# A minibinder for a Sel1 repeat family protein from Xenorhabdus

Target sequence: MDEKTHIEILHALANSGHIGAQYELGTMYAEGKGVKQDYIKAKDWYEKAALQGDIDSQASLGFMYYNAEGIPQDYIKAKEWFEKAAAQGSAASQAFLGIMYYVLCIM

Starting binder: MSERIKEVLEVIEIAEEPAENFIESQAQGGSSGNSPEVVERFIEAFERLIETLKELLEELKAEEAAQ

Nothing here was measured: every structure and every effect on binding is a model's prediction.

## The helical faces

Round 1 made Val11Ala, Ile14Pro, Ser32Thr and Phe42Ala in the binder. Val11 and Ile14 lay against the target's Tyr102, Ser32 hydrogen-bonded to its Ala91 backbone, and Phe42 filled a pocket including Ala59, Phe63, Phe82 and Phe96. The substitutions left a much weaker predicted binder. Ala42 reached only Phe63, and the Ala91 bond disappeared. An emptied pocket and a proline within a helix were both plausible causes.

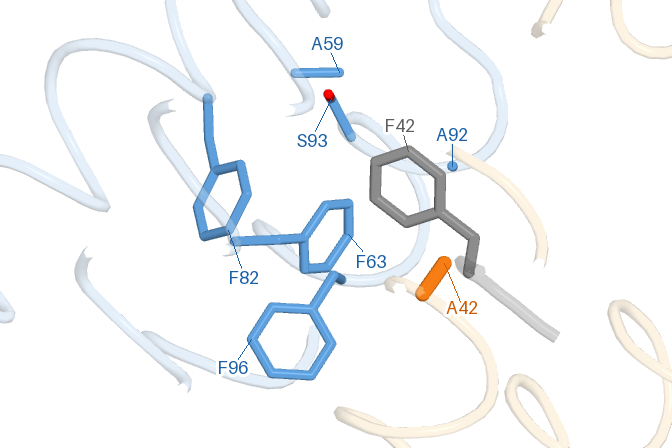
Phe42Ala beside target Ala59, Phe63, Phe82 and Phe96, with the old side chain gray, the new one orange and target residues blue. The close-ups each come from a single predicted structure, whose polar contacts are dashed; a bond that most other predictions lack is treated as absent in the text.

Round 2 combined Glu7Ala, Ile14Leu, Pro18Phe and Arg41Tyr. Glu7 had no steady partner, Ile14 touched target Tyr102, Pro18 grazed Ile99, and Arg41 lay on Phe63, salt-bridged to Glu69. This variant was expected to bind far less tightly than the best design so far. Phe18 reached target Ala95 and Ile99, and Tyr41 hydrogen-bonded to Glu69, but the binder's Arg4 and Val8 lost Ile106, perhaps because the first helix had shifted.

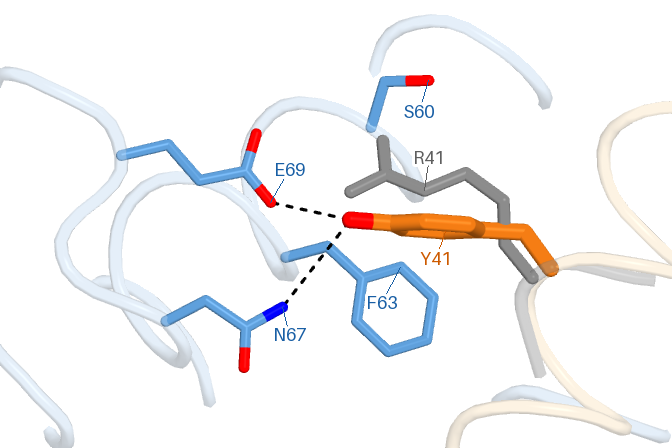
Arg41Tyr beside target Phe63 and Glu69.

Round 3 tried Phe46Tyr, where the ring rested on target Ala95, Phe96 and Ile99. The model estimated that it diminished binding. Tyrosine kept those neighbors, so the cost may have come from placing a hydroxyl in nonpolar surroundings.

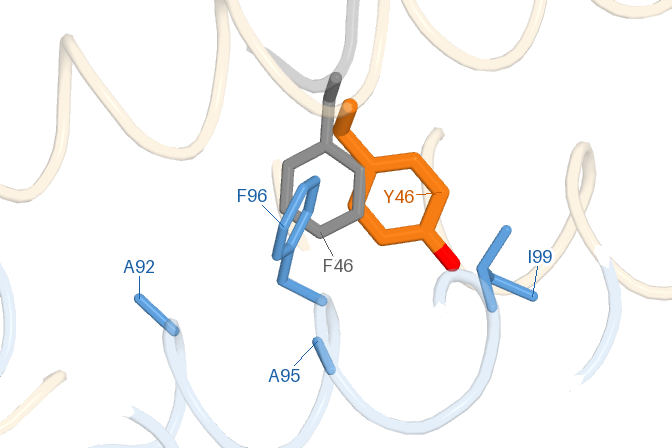
Phe46Tyr beside target Ala95, Phe96 and Ile99.

In round 4, Arg41Leu replaced the arginine that touched target Phe63 and paired with Glu69. Predicted binding was about as good, and Arg41 stayed. Leucine still covered Phe63, suggesting that the salt bridge was dispensable.

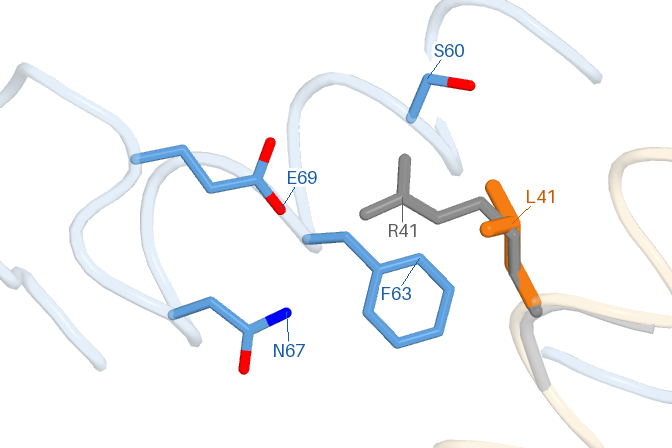
Arg41Leu beside target Phe63 and Glu69.

Round 5 brought Ala15Tyr, Val38Leu, Phe42Met and Leu53Pro. The original residues met the target at Ile99, Asp56, the Phe63 pocket and Val103/Ile106, respectively. The variant was predicted to bind far less tightly, and the model could not place it reliably. Crowding at position 15 or a proline disrupting the second helix could have contributed.

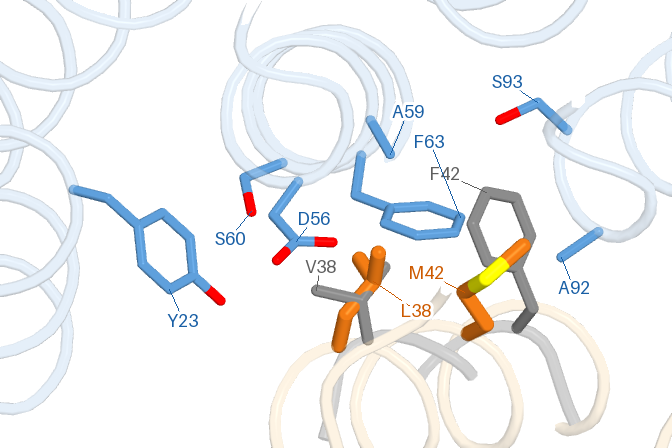
Phe42Met and Val38Leu beside target Asp56, Ala59 and Phe63.

## The edges of the site

Round 6 made Leu56Lys, at a binder residue that only brushed target Ile106. By the model's estimate, binding diminished. Lysine found no steady partner, and the binder's Arg4 lost its hydrogen bond to the Ile106 backbone. A charge probably suited this hydrophobic edge poorly.

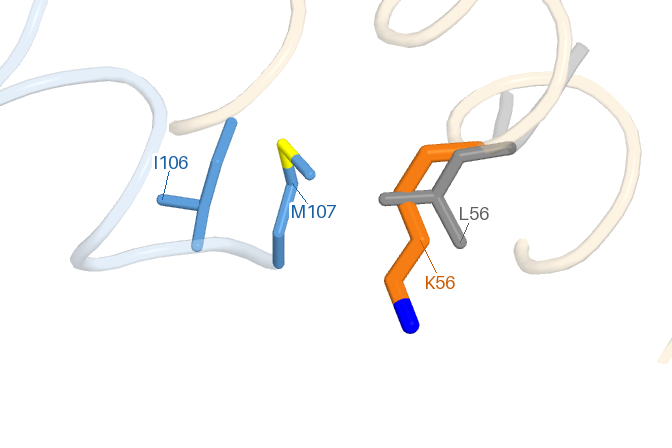
Leu56Lys beside target Ile106 and Met107.

Round 7 tested Glu37Tyr, where the glutamate sat near the like-charged target Glu31. It left a weaker predicted binder. Tyrosine lay against target Thr27 and hydrogen-bonded to Glu31, apparently favorable contacts that did not explain the result.

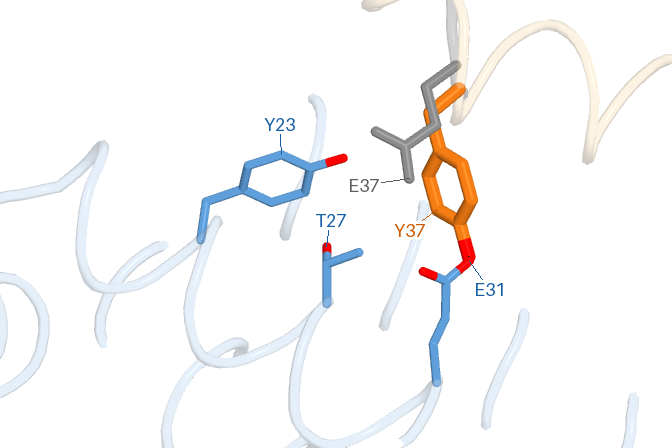
Glu37Tyr beside target Tyr23, Thr27 and Glu31.

## Around target Ile99 and Asp56

Round 8 made Pro18Ile in the first helix, where proline scarcely reached target Ile99. Taken alone, this variant was predicted to bind far more tightly and became the best design so far. Isoleucine settled onto target Ala95 and Ile99, and the binder's Phe22 gained Ala91. It probably both filled a hydrophobic gap and steadied the helix by restoring a backbone NH.

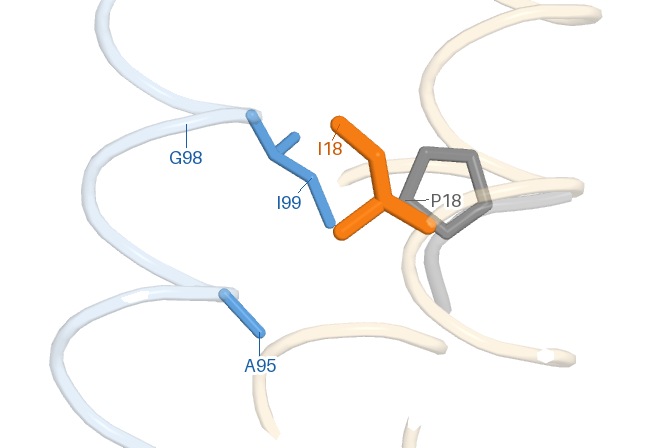
Pro18Ile beside target Ala95, Gly98 and Ile99.

Round 9, now on the Ile18 design, tried Ala15Leu at another contact with target Ile99. The model estimated a large drop in binding. Leucine added target Tyr102, but the binder's Val11 lost Val103. The larger side chain may have wedged the helix away from a surface that alanine already fitted.

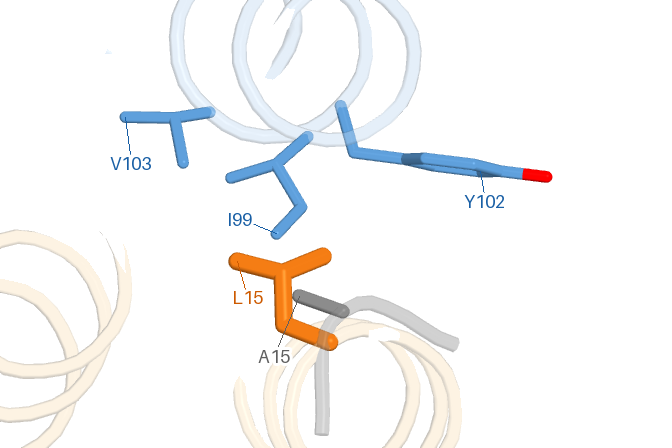
Ala15Leu beside target Ile99, Tyr102 and Val103.

Round 10 made Ser35Lys in the loop, where serine hydrogen-bonded to target Asp56 through both backbone and side chain. It left an about equally good predicted binder and was not kept. Lysine retained the backbone bond and leaned on target Tyr23 and Asp56, perhaps offsetting the lost hydroxyl.

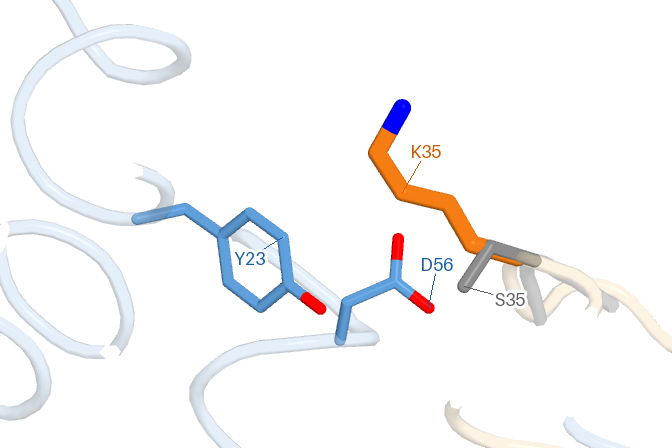
Ser35Lys beside target Tyr23 and Asp56.

Round 11 combined Val11Tyr and Ile14Val, both by target Tyr102, with Val38Arg at Asp56 and Arg41Trp at Phe63 and Glu69. The variant was expected to bind far less tightly than the best design so far. No trustworthy arrangement emerged, so crowding by the bulkier residues remained only a guess.

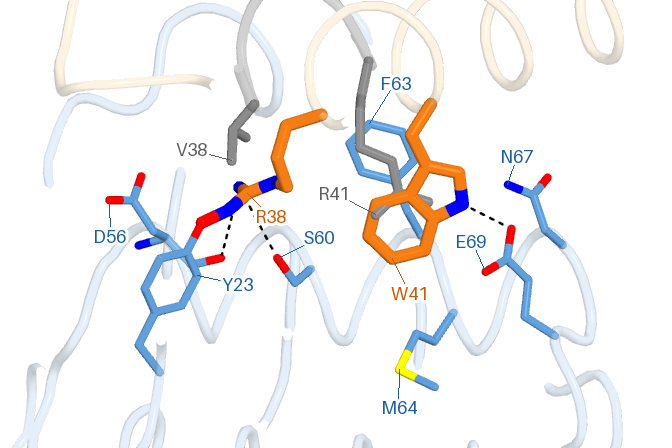
Arg41Trp and Val38Arg beside target Asp56, Phe63 and Glu69.

Round 12 made Val8Ile, Ile18Leu, Ser32Gln and Glu37Arg. The old residues had faced target Ile106, Ala95/Ile99, the Ala91 backbone and Glu31, respectively. The model estimated that binding fell sharply. Arg37 formed a salt bridge with Glu31, but Ile8 hardly reached Ile106, Leu18 traded Ala95 for Gly98, and Gln32 lost the backbone bond. Those changes may together have outweighed the new charge pair.

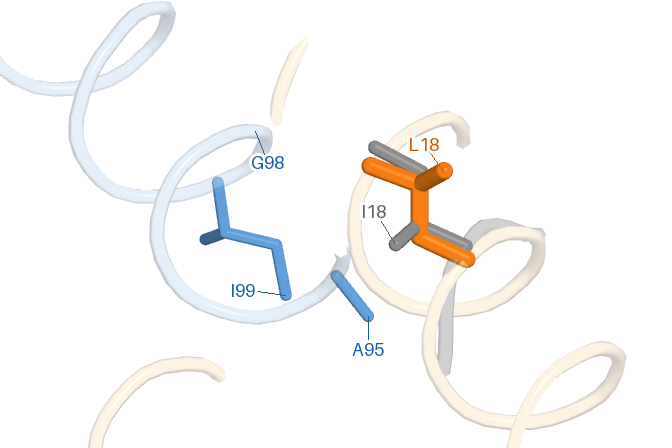
Ile18Leu beside target Ala95, Gly98 and Ile99.

## Around target Ala91 and Ala92

Round 13 combined Arg4Ser, Phe22His, Glu37Lys and Leu53Phe. Arg4 had bonded to the target's Ile106 backbone, Phe22 covered Ala91, Ala92 and Ala95, Glu37 neighbored Glu31, and Leu53 touched Val103. The result was a much weaker predicted binder. Lys37 paired with Glu31 and Phe53 added Ile106, but Ser4 had no steady contact and His22 kept only Ala92. A looser first helix was a likely contributor.

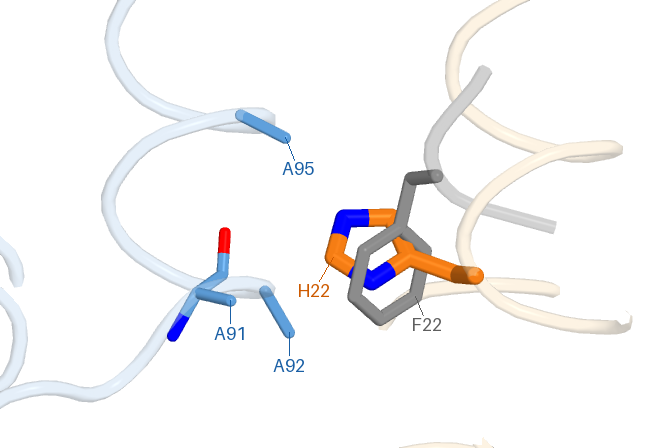
Phe22His beside target Ala91, Ala92 and Ala95.

Round 14 made Val11Ala, Asn34Asp, Ala45Thr and Leu49Thr. Val11 had touched target Tyr102, Val103 and Ile106; Asn34 bonded to Asp56 and Ser90; Ala45 met Phe63 and Phe96; and Leu49 met Ile99 and Val103. The variant was predicted to bind more tightly and became the best design so far.

Asp34, although near the target's like-charged Asp56, hydrogen-bonded to Ser90 and the backbone of Ala91 and Ala92. Those residues begin a helix, whose free NH groups tend to welcome a carboxylate. Thr45 bonded to target Asn67 and Thr49 to Tyr66, while Ala11 barely reached its neighbors. The new polar contacts probably helped, though no substitution could be credited alone.

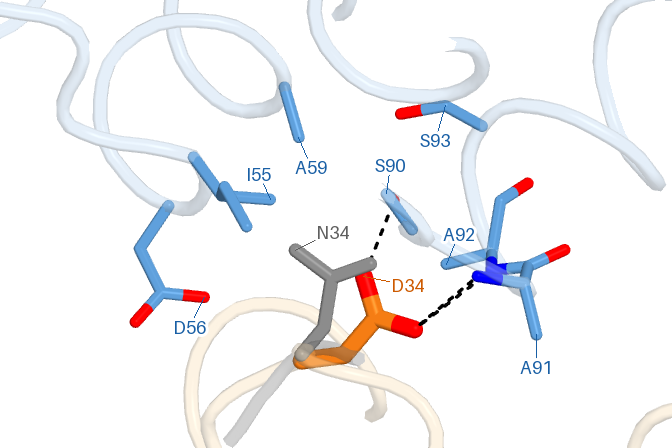
Asn34Asp beside target Asp56, Ser90, Ala91 and Ala92.

## Around target Tyr102 and Phe63

Round 15 applied Ala11Tyr, Ile18Trp, Arg41Gly and Phe46Tyr to that design. Ile18 spanned target Ala95, Gly98, Ile99 and Tyr102, and Arg41 met Phe63 and Glu69. Ala11 lightly touched the Tyr102 region, as Phe46 did Phe96 and Ile99. The model estimated greatly diminished binding. Tyr11 lay against Tyr102 and Ile106, but Trp18 lost Tyr102 and Gly41 largely uncovered Phe63. Glycine may also have loosened the helix, and Phe46Tyr had already been unfavorable alone.

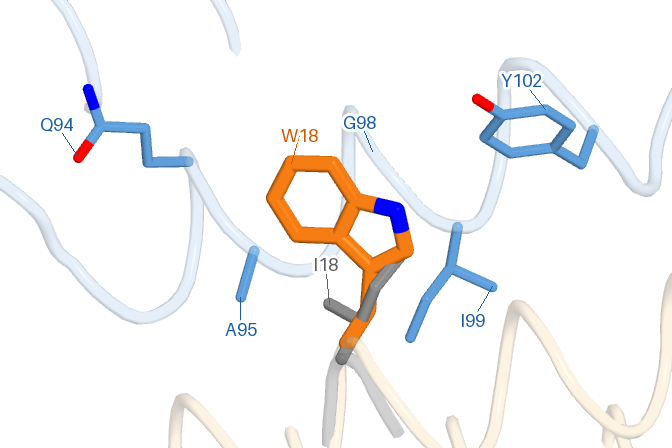
Ile18Trp beside target Ala95, Gly98, Ile99 and Tyr102.

Round 16 tried Ile14Lys, at a contact with target Tyr102. Predicted binding was essentially unchanged, so Ile14 remained. Lysine still lay on the ring, its aliphatic stem presumably standing in for isoleucine.

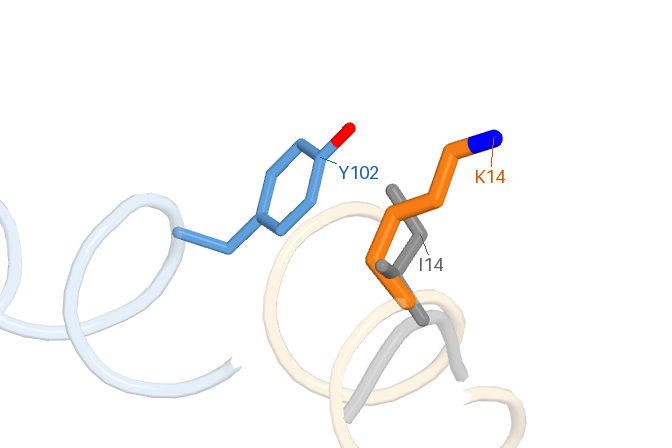
Ile14Lys beside target Tyr102.

Round 17 made Phe22Tyr, Arg41Lys, Thr45Ile and Leu53Val. These sites contacted target Ala91/Ala92/Ala95, Phe63/Glu69, Phe63/Tyr66/Asn67/Phe96 and Val103/Ile106/Met107, respectively. The variant was expected to bind about as tightly as the best design so far, which stood. Tyr22 and Lys41 preserved their contacts, Ile45 touched Asn67 without bonding, and Val53 lost Ile106. The binder's Asp34 lost some hydrogen bonds, perhaps offset by added packing from Glu37, Phe46 and Thr49.

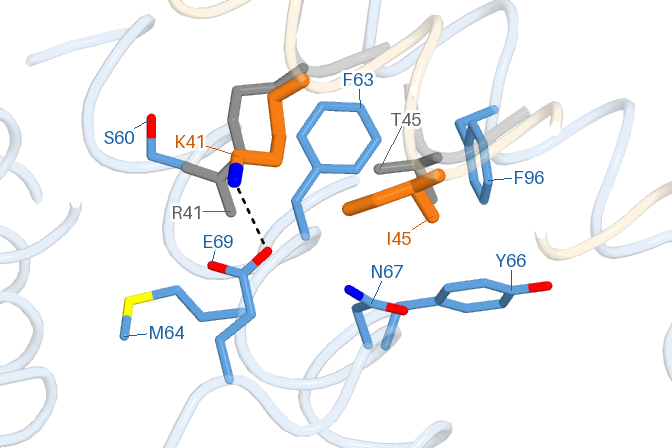
Thr45Ile and Arg41Lys beside target Phe63, Tyr66, Asn67, Glu69 and Phe96.

## The polar flank

Round 18 tested Glu40Arg, at a position with no lasting target contact. The model estimated no real change in binding, and it was not adopted. Arginine paired with target Glu31 but also approached Lys33, so attraction and repulsion may have cancelled.

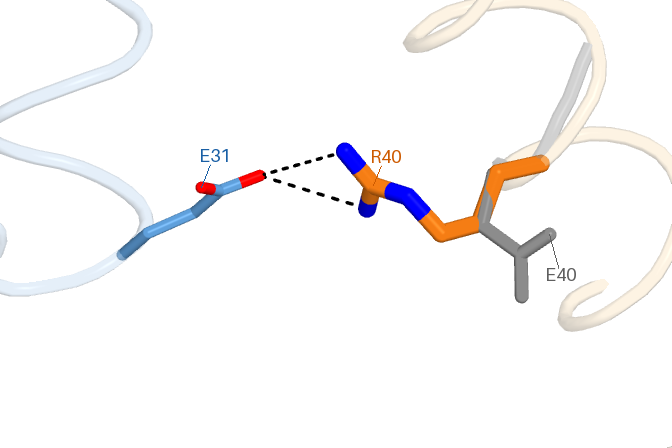
Glu40Arg beside target Glu31.

Round 19 combined Ala15Ile, Asp34Leu, Thr45Ile and Arg48Ser. Ala15 touched target Ile99, Asp34 bonded to Ser90, Ala91 and Ala92, Thr45 bonded to Asn67, and Arg48 grazed Asn67. They left a much weaker predicted binder. Leu34 lay against target Ile55 and Asp56 instead, Ile45 and Ser48 lost Asn67, and Ile15 kept Ile99 while the binder's Ile18 and Phe22 shed contacts. Since Thr45Ile had been tolerated in round 17, the lost loop bonds and bulk at position 15 were likelier causes.

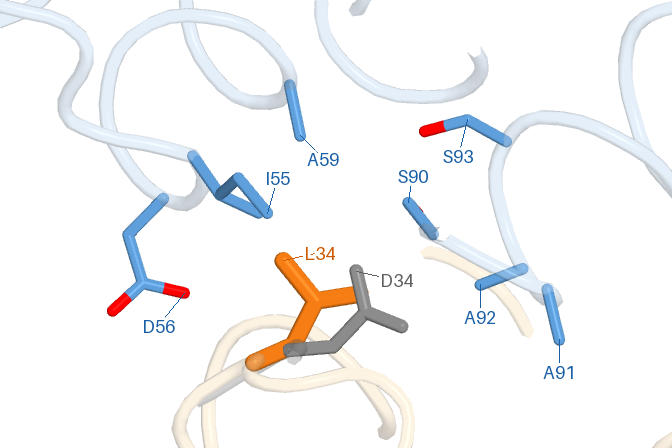
Asp34Leu beside target Ile55, Asp56, Ser90, Ala91 and Ala92.

## The whole interface

The best design overall came from round 14, carrying Val11Ala, Pro18Ile, Asn34Asp, Ala45Thr and Leu49Thr. It had a confidently modelled interface and was predicted to bind far better than the start.

Final binder: MSERIKEVLEAIEIAEEIAENFIESQAQGGSSGDSPEVVERFIETFERTIETLKELLEELKAEEAAQ

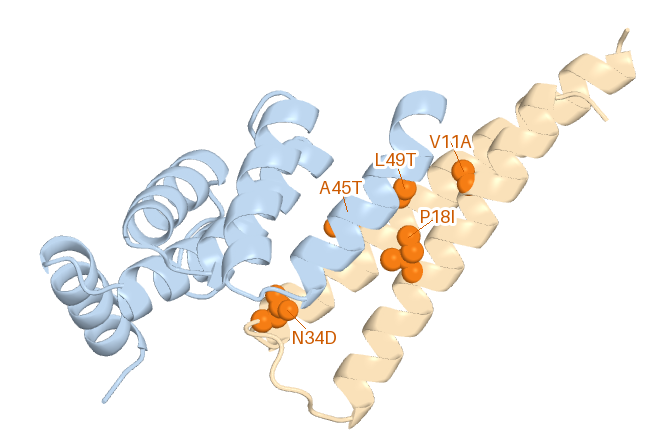
The final complex, with the target pale blue, the binder pale orange and side chains differing from the start as orange spheres.

The predictions favored close hydrophobic packing along the target's Ala91 to Met107 stretch. The clearest gain was binder Ile18 over target Ala95 and Ile99, with a small Ala15 beside it. The design also relied on rings at binder positions 22, over the target's alanines, and 42, against its Phe63 and Phe96, and kept leucines at 53 and 56 near its Ile106.

Around that core, the model favored binder Asp34 at target Ser90 to Ala92, and Thr45 and Thr49 at Asn67 and Tyr66, though these were adopted only as a group with Ala11. Binder position 14 accepted isoleucine or lysine, and 41 arginine or leucine, each able to lie along a target ring.

The predictions argued against bulk at binder position 15, tyrosine at 37 or 46, and lysine at 56. Combinations that put proline into a helix or replaced Phe42 also fared badly, and no variant with a new salt bridge to target Glu31 improved predicted binding.